User: The target is the outer membrane chaperone Skp (OmpH) from Rhodoferax.

Target sequence: MSAAQAADFSAGRVGFVNLERVLKESAPAKVSQGKLEKEFSTRQKDGAAQDAAFKAAVTKFQTDAPVLAEAKRLEQQKKLIEQERELQRAQRDFQEDLNKRKNEELQKLLVSVNKAVKDIAATEKLDFVLQSAIFVNPKNDLTDRVLKMLESAGAN

Starting minibinder: DDKYDYYTFKLKDSDGEEYTVTIKILKGELNPKLKVRRIAFWALAFAPEEVQEQFEKQLEELFQ

This is the structural model for those sequences.
């Protein structure tokens, strides 16, 4: 590479954003986390209550089984198996639904981040904004600035 | 306690925020690992994914 091409590359203005920090620490990210917790709170409590009820039923069965007639013992065992299947279904459905909602909220956040970065790049006349670097001079690190921009937008 | 085994998990996210979960299982339980995992699922439902992964690692180490 010639010295002229190295100078052309180095003449470009470059920024850096720690995207992981922004997606974790930004005001909209925290609002999104609280929204999801509120949205799923009742199901989480119901699931915990279902599990506690199943645990109590297992304990009762362990106490009763030695003195139960075989037909009664098998009937109660079948009820426990069915109850466990319902718990597993509730847990799986909760996890799937929560993950889906998390991904939806992440996509919205990424739109806001991209807008903030584009706005800074236009103002500062940046040619590139990197999300990964071995070394970043603090003057090129836009992370806190993006966080602050998102804080103001989130307040609306 | 003579009737119960207690399982305590001390977890931390990358920001240093601490999560402590203590689970009580009756002695003689046939599959204590599964029951601990099931209870912890609901207790840690909203915890960061890294905390949930840390829990699974500690659980596997405890019951290896």
């Amino acid at each position: 590479m010639s010295a002229a091409q190295a100078a052309d590359f180095s003449a470009g203005r470059v920024g850096f954003v720690n995207l992981e920090r922004v997606l974790k620490e930004s005001a909209p990210a925290k609002v999104s986390q609280g929204k999801l917790e509120k949205e799923f709170s009742t199901r989480q409590k119901d699931g915990a209550a279902q599990d506690a009820a199943f645990k109590a039923a297992v304990t009762k069965f362990q106490t009763d089984a030695p003195v139960l007639a075989e037909a009664k013992r098998l009937e109660q065992q079948k009820k426990l198996i069915e109850q466990e299947r319902e718990l597993q279904r509730a847990q799986r459905d909760f996890q799937e639904d929560l993950n889906k909602r998390k991904n939806e909220e992440l996509q919205k956040l990424l739109v806001s981040v991209n807008k903030a970065v584009k706005d800074i790049a236009a103002t500062e006349k940046l040619d590139f904004v990197l999300q990964s670097a071995i070394f970043v001079n603090p003057k090129n690190d836009l992370t806190d600035r993006v966080l602050k921009m998102l804080e103001s937008a989130g307040a609306n | 306690d003579d009737k119960y085994d207690y399982y305590t998990f001390k977890l931390k996210d990358s920001d240093g925020e601490e999560y402590t979960v203590t689970i009580k299982i009756l002695k003689g339980e046939l599959n204590p690992k599964l029951k601990v995992r099931r209870i912890a699922f609901w207790a840690l439902a909203f915890a960061p994914e890294e905390v949930q992964e840390q829990f699974e690692k500690q659980l596997e180490e405890l019951f290896q």

Advisor: All structures and binding outcomes here are computed by a model, not measured.

User: Would swapping the binder's L to N at position 26, A to L at 45 and F to K at 46 make binding worse or better?

Advisor: Far worse, by prediction. Originally, L26 rests on target T59, A45 on F94, and F46 against E37, F40, S41, Q44 and F94. The candidate has no reliable pose. Losing the aromatic ring may matter, but the swaps cannot be separated.

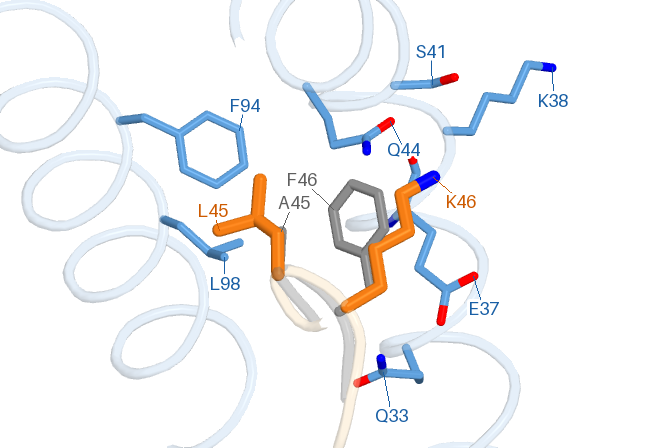
The swaps at 45 and 46, overlaid on the starting pose near target E37 and F94, with old side chains gray, new ones orange and target residues blue. Dashes in these pictures mark polar contacts in a single prediction; the discussion ignores those that don't recur across predictions.

User: Do I to K at 39, F to L at 41 and W to F at 42 make a weaker or stronger partner?

Advisor: Much weaker, it appears, as the model cannot place it confidently. I39 only grazes the target, F41 lies on target Q91, F94 and Q95, and W42 nestles among Q44, G47, A48, A90, Q91 and F94. Shrinking tryptophan is a plausible but unproven cause.

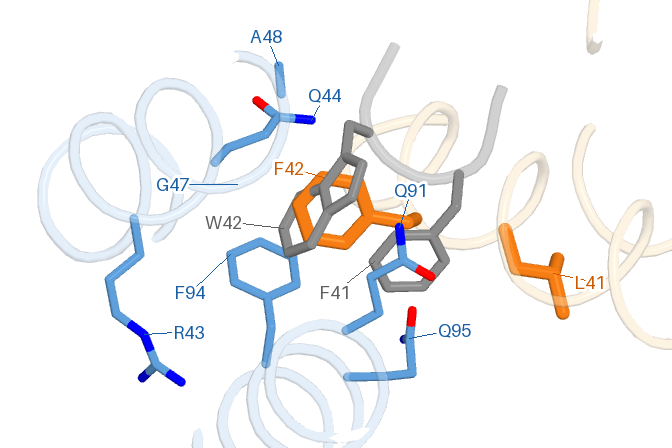
The swaps at 41 and 42 beside target Q44, Q91 and F94.

User: What is expected from Q to K at 58?

Advisor: Probably unchanged binding. Neither side chain keeps contact with the target, and the starting design remains the current lead.

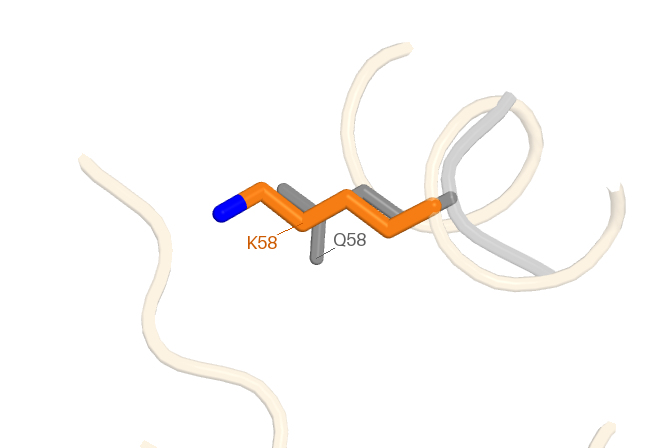
Q to K at 58, with no target residue nearby.

User: Is F to H at 41 beneficial?

Advisor: Yes, by prediction, and it becomes the current lead. Histidine keeps only target Q91, but binder W42 gains a hydrogen bond to target D51, R38 gains a backbone hydrogen bond with Q91, and E29 reaches V58. A smaller residue may let its neighbors settle better.

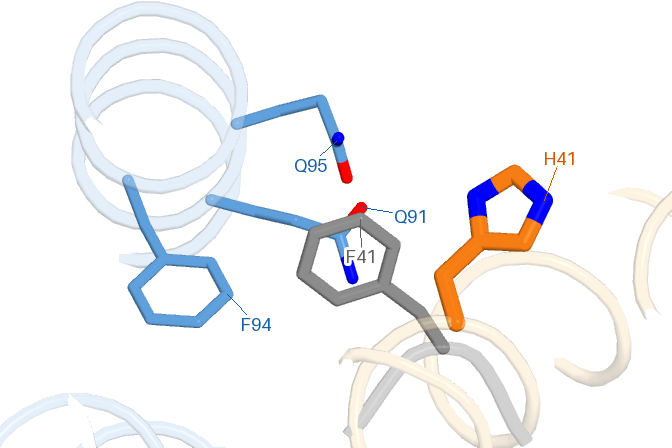
F to H at 41 beside target Q91, F94 and Q95.

User: True or false: I to V at 25 would outperform the current lead.

Advisor: False, it is predicted to underperform badly. Isoleucine has no lasting target contact, and valine just brushes target K55. Binder E29 slips off target V58 and R38 off L87, so the effect may be indirect.

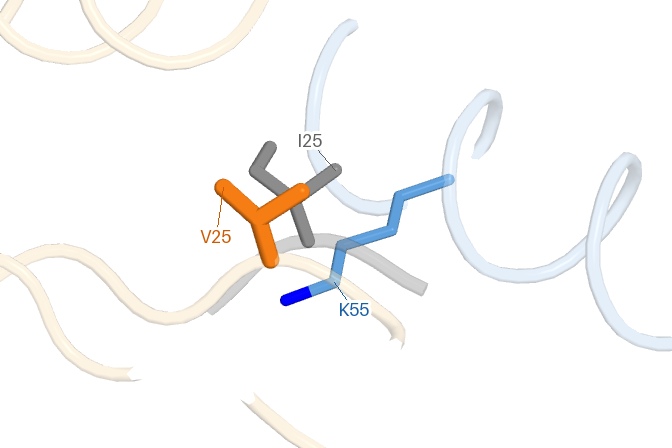
I to V at 25 near target K55.

User: True or false: R to K at 38 would cost some binding.

Advisor: True, a large loss is predicted, with no dependable pose. R38, on the binder's first helix, forms salt bridges with target D51 and E84 and lies against L87 and Q91. Lysine keeps the charge but probably cannot span both acids as arginine's longer, forked side chain does.

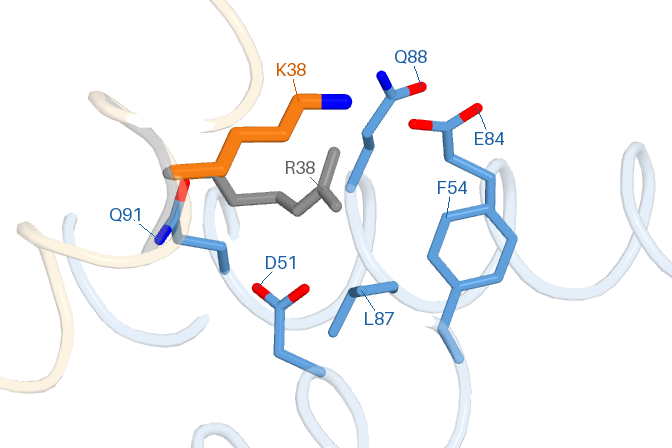
R to K at 38, overlaid on the earlier pose near target D51 and E84.

User: Would H to G at 41 make binding worse or better?

Advisor: Better, the model predicts, making this the current lead. Glycine hardly reaches target Q91, and binder L26 leaves T59. However, R38 trades its backbone bond with Q91 for a hydrogen bond to Q88, and binder E50 pairs with target K24. Room at 41 seems more useful than contact.

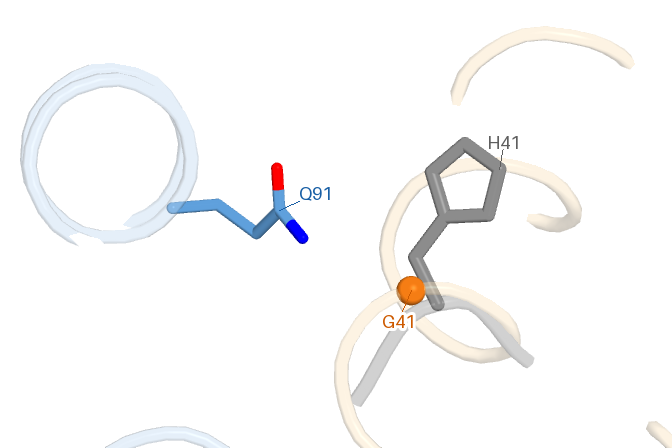
H to G at 41 beside target Q91.

User: Does E to K at 17 make a weaker or stronger partner?

Advisor: Apparently neither, in the model. Both residues stay clear of the target, which probably makes the charge reversal harmless.

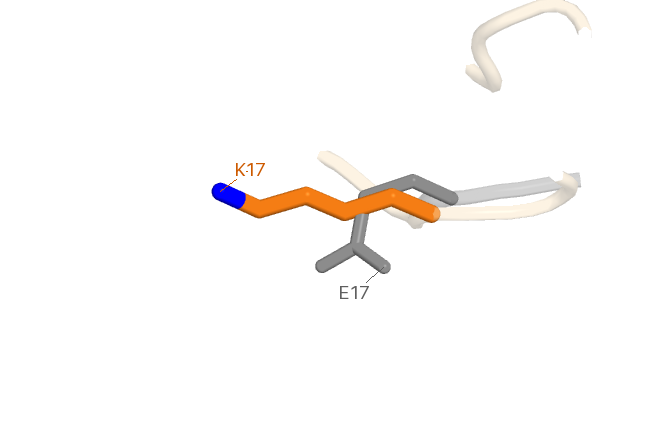
E to K at 17, with no target residue nearby.

User: What is expected from D to G at 15, A to L at 45 and F to L at 46?

Advisor: Probably much diminished binding, and no trustworthy pose emerges. In the current lead, D15 has no steady contact, A45 touches target F94, and F46 lies along E37, F40, S41, Q44 and L98. This loop may need a small residue followed by an aromatic one, though no swap is isolated.

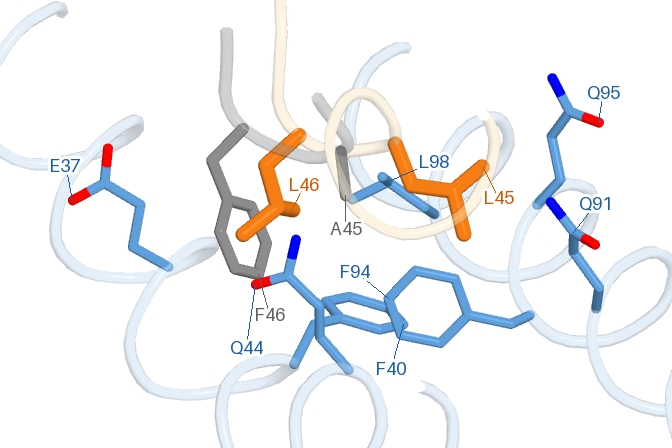
The swaps at 45 and 46 near target F40, F94 and L98.

User: Is K to S at 3 beneficial?

Advisor: No, it is predicted to be inconsequential. Lysine only skims target T59, so serine gives up little.

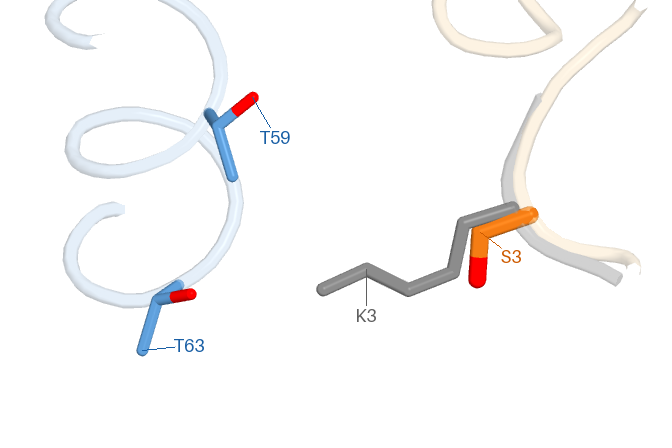
K to S at 3 near target T59 and T63.

User: True or false: I to V at 25, L to P at 26 and E to L at 56 would outperform the current lead.

Advisor: False, the two are predicted to tie. Position 26, on the second strand, shifts from target V58 and Q62 to K55 and V58, while 25 and 56 stay off the interface. Binder K27 gains a backbone hydrogen bond with target Q62, but E29 loses V58. The contacts do not explain why valine is tolerated this time.

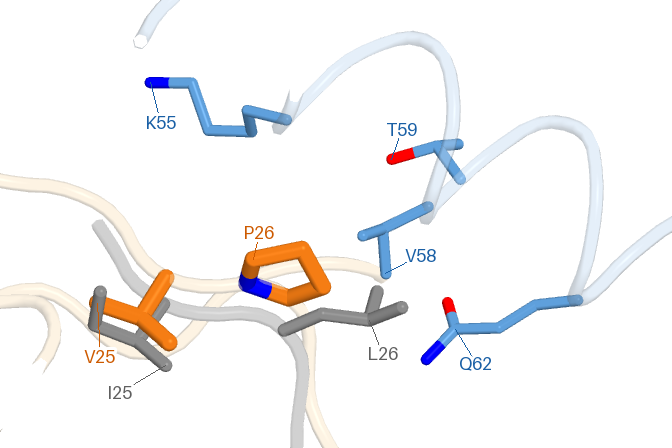
The swaps at 25 and 26 near target K55, V58 and Q62.

User: True or false: K to A at 35 would cost some binding.

Advisor: True, the prediction is weaker binding. Alanine removes a salt bridge to target E84, and binder E29 loses V58 and sits near that acid. Lysine probably both attracts E84 and offsets this repulsion.

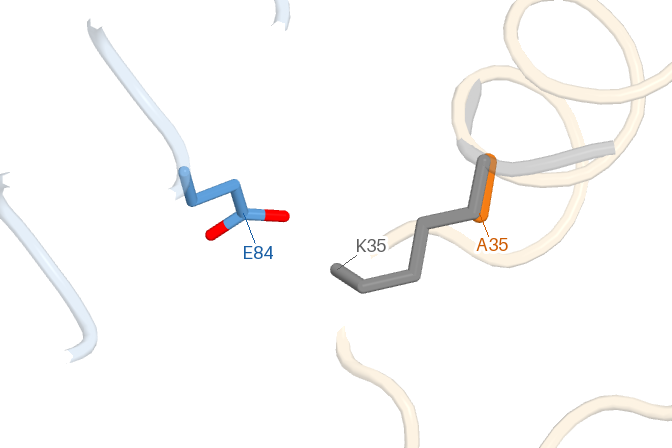
K to A at 35 beside target E84.

User: Would K to W at 24 make binding worse or better?

Advisor: Neither, by prediction. A backbone hydrogen bond with target K55 gives way to packing on F54 and K55, while binder E29 and R38 lose some packing. These changes may cancel.

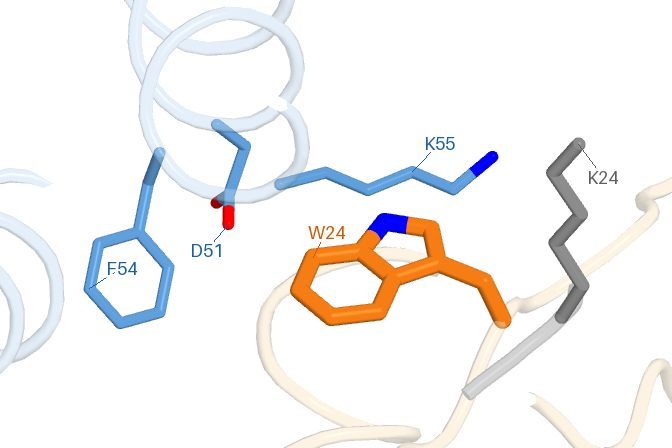
K to W at 24 near target F54 and K55.

User: Does S to T at 14 make a weaker or stronger partner?

Advisor: Neither, the model suggests. Both offer a hydroxyl that hydrogen-bonds to target K24.

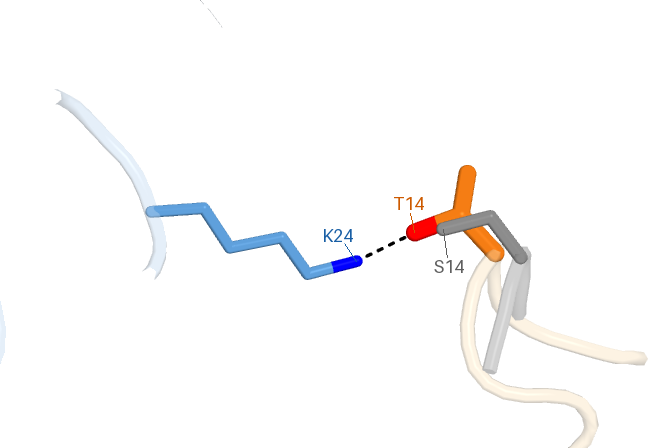
S to T at 14 beside target K24.

User: What is expected from R to W at 38?

Advisor: Probably sharply diminished binding, without a credible pose. Tryptophan offers bulk but cannot replace arginine's salt bridges to target D51 and E84. Taken with the lysine result, this suggests that both charge and shape matter.

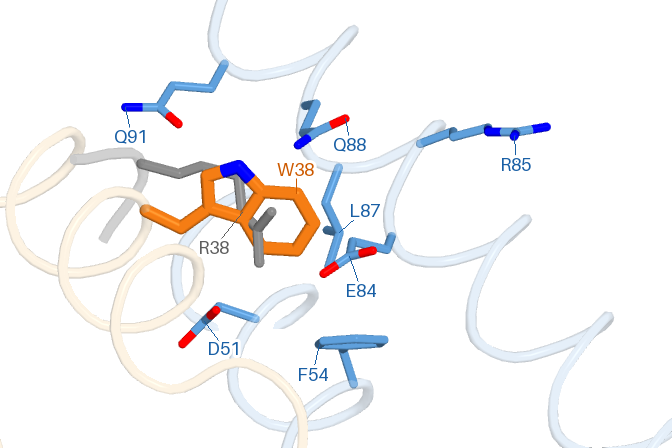
R to W at 38 among target D51, E84, L87 and Q91.

User: Are Y to E at 6, K to E at 24 and L to P at 26 beneficial together?

Advisor: Yes, by prediction, and this candidate becomes the current lead. Binder E24 forms a salt bridge with target K55, replacing a backbone hydrogen bond. P26 rests on K55 and V58, while position 6 stays out of contact. Binder Y4 also reaches K55, and K27 gains a backbone bond with Q62. Putting an acid opposite lysine plausibly helps, but no swap earns sole credit.

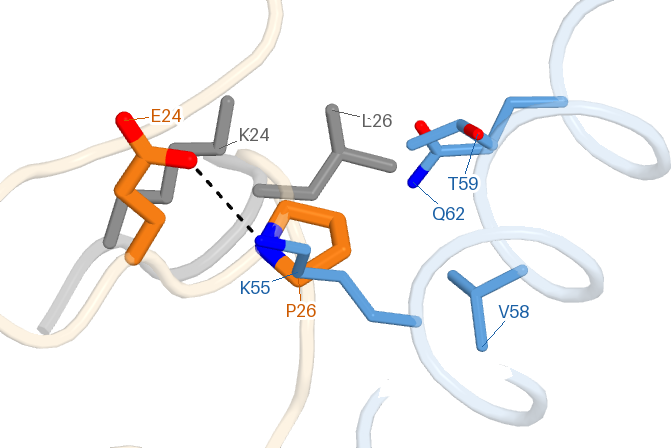
The swaps at 24 and 26 near target K55 and V58.

User: True or false: E to L at 29 would outperform the current lead.

Advisor: False, a tie is predicted. Leucine keeps the contact with target V58 and removes the like charge near E84. That repulsion may be mild while binder K35 is present.

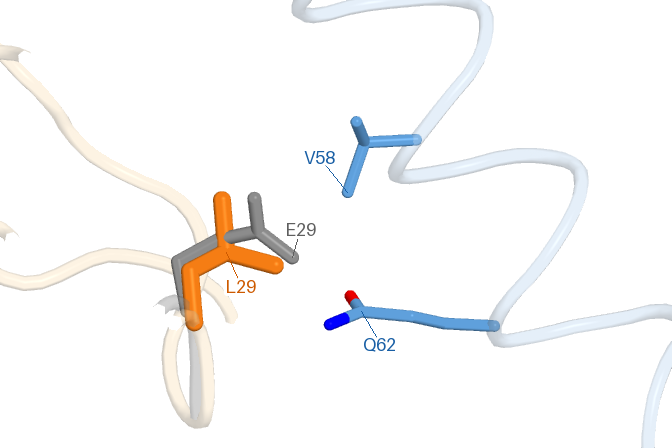
E to L at 29 near target V58 and Q62.

User: Which design comes out best overall?

Advisor: The one carrying E6, E24, P26 and G41. Its predicted binding is far better than the starting design's, with a confidently modelled interface.

Final sequence: DDKYDEYTFKLKDSDGEEYTVTIEIPKGELNPKLKVRRIAGWALAFAPEEVQEQFEKQLEELFQ

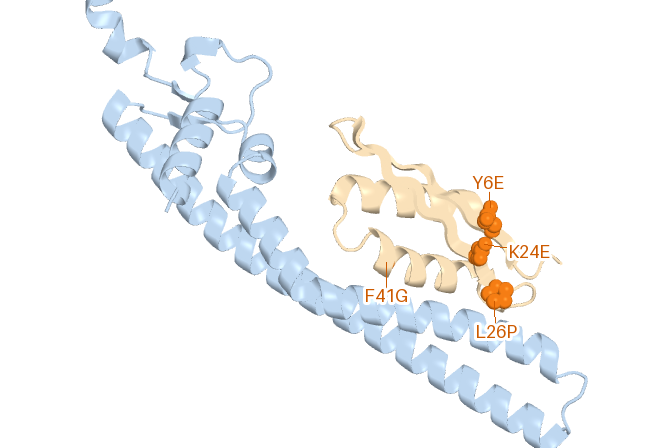
The final complex, with the target pale blue, the binder pale orange and the changed side chains as orange spheres.

User: What does this target want from a binder?

Advisor: The predictions favor arginine at 38, bridging target D51 and E84, supported by lysine at 35. They favor little or no side chain at 41. W42 and F46 pack broadly against the target's helices, with a small A45 against F94, although these three are only ever changed alongside other swaps.

Along the second strand, the favored combination includes an acid at 24 facing target K55 and proline at 26 against V58. Binder positions 3, 14, 17, 29 and 58 tolerate the swaps tried.

The predictions argue against replacing R38, even with lysine, removing the charge at 35, or changing 45 and 46 together. Shortening I25 is also risky, though its predicted cost depends on the surrounding sequence.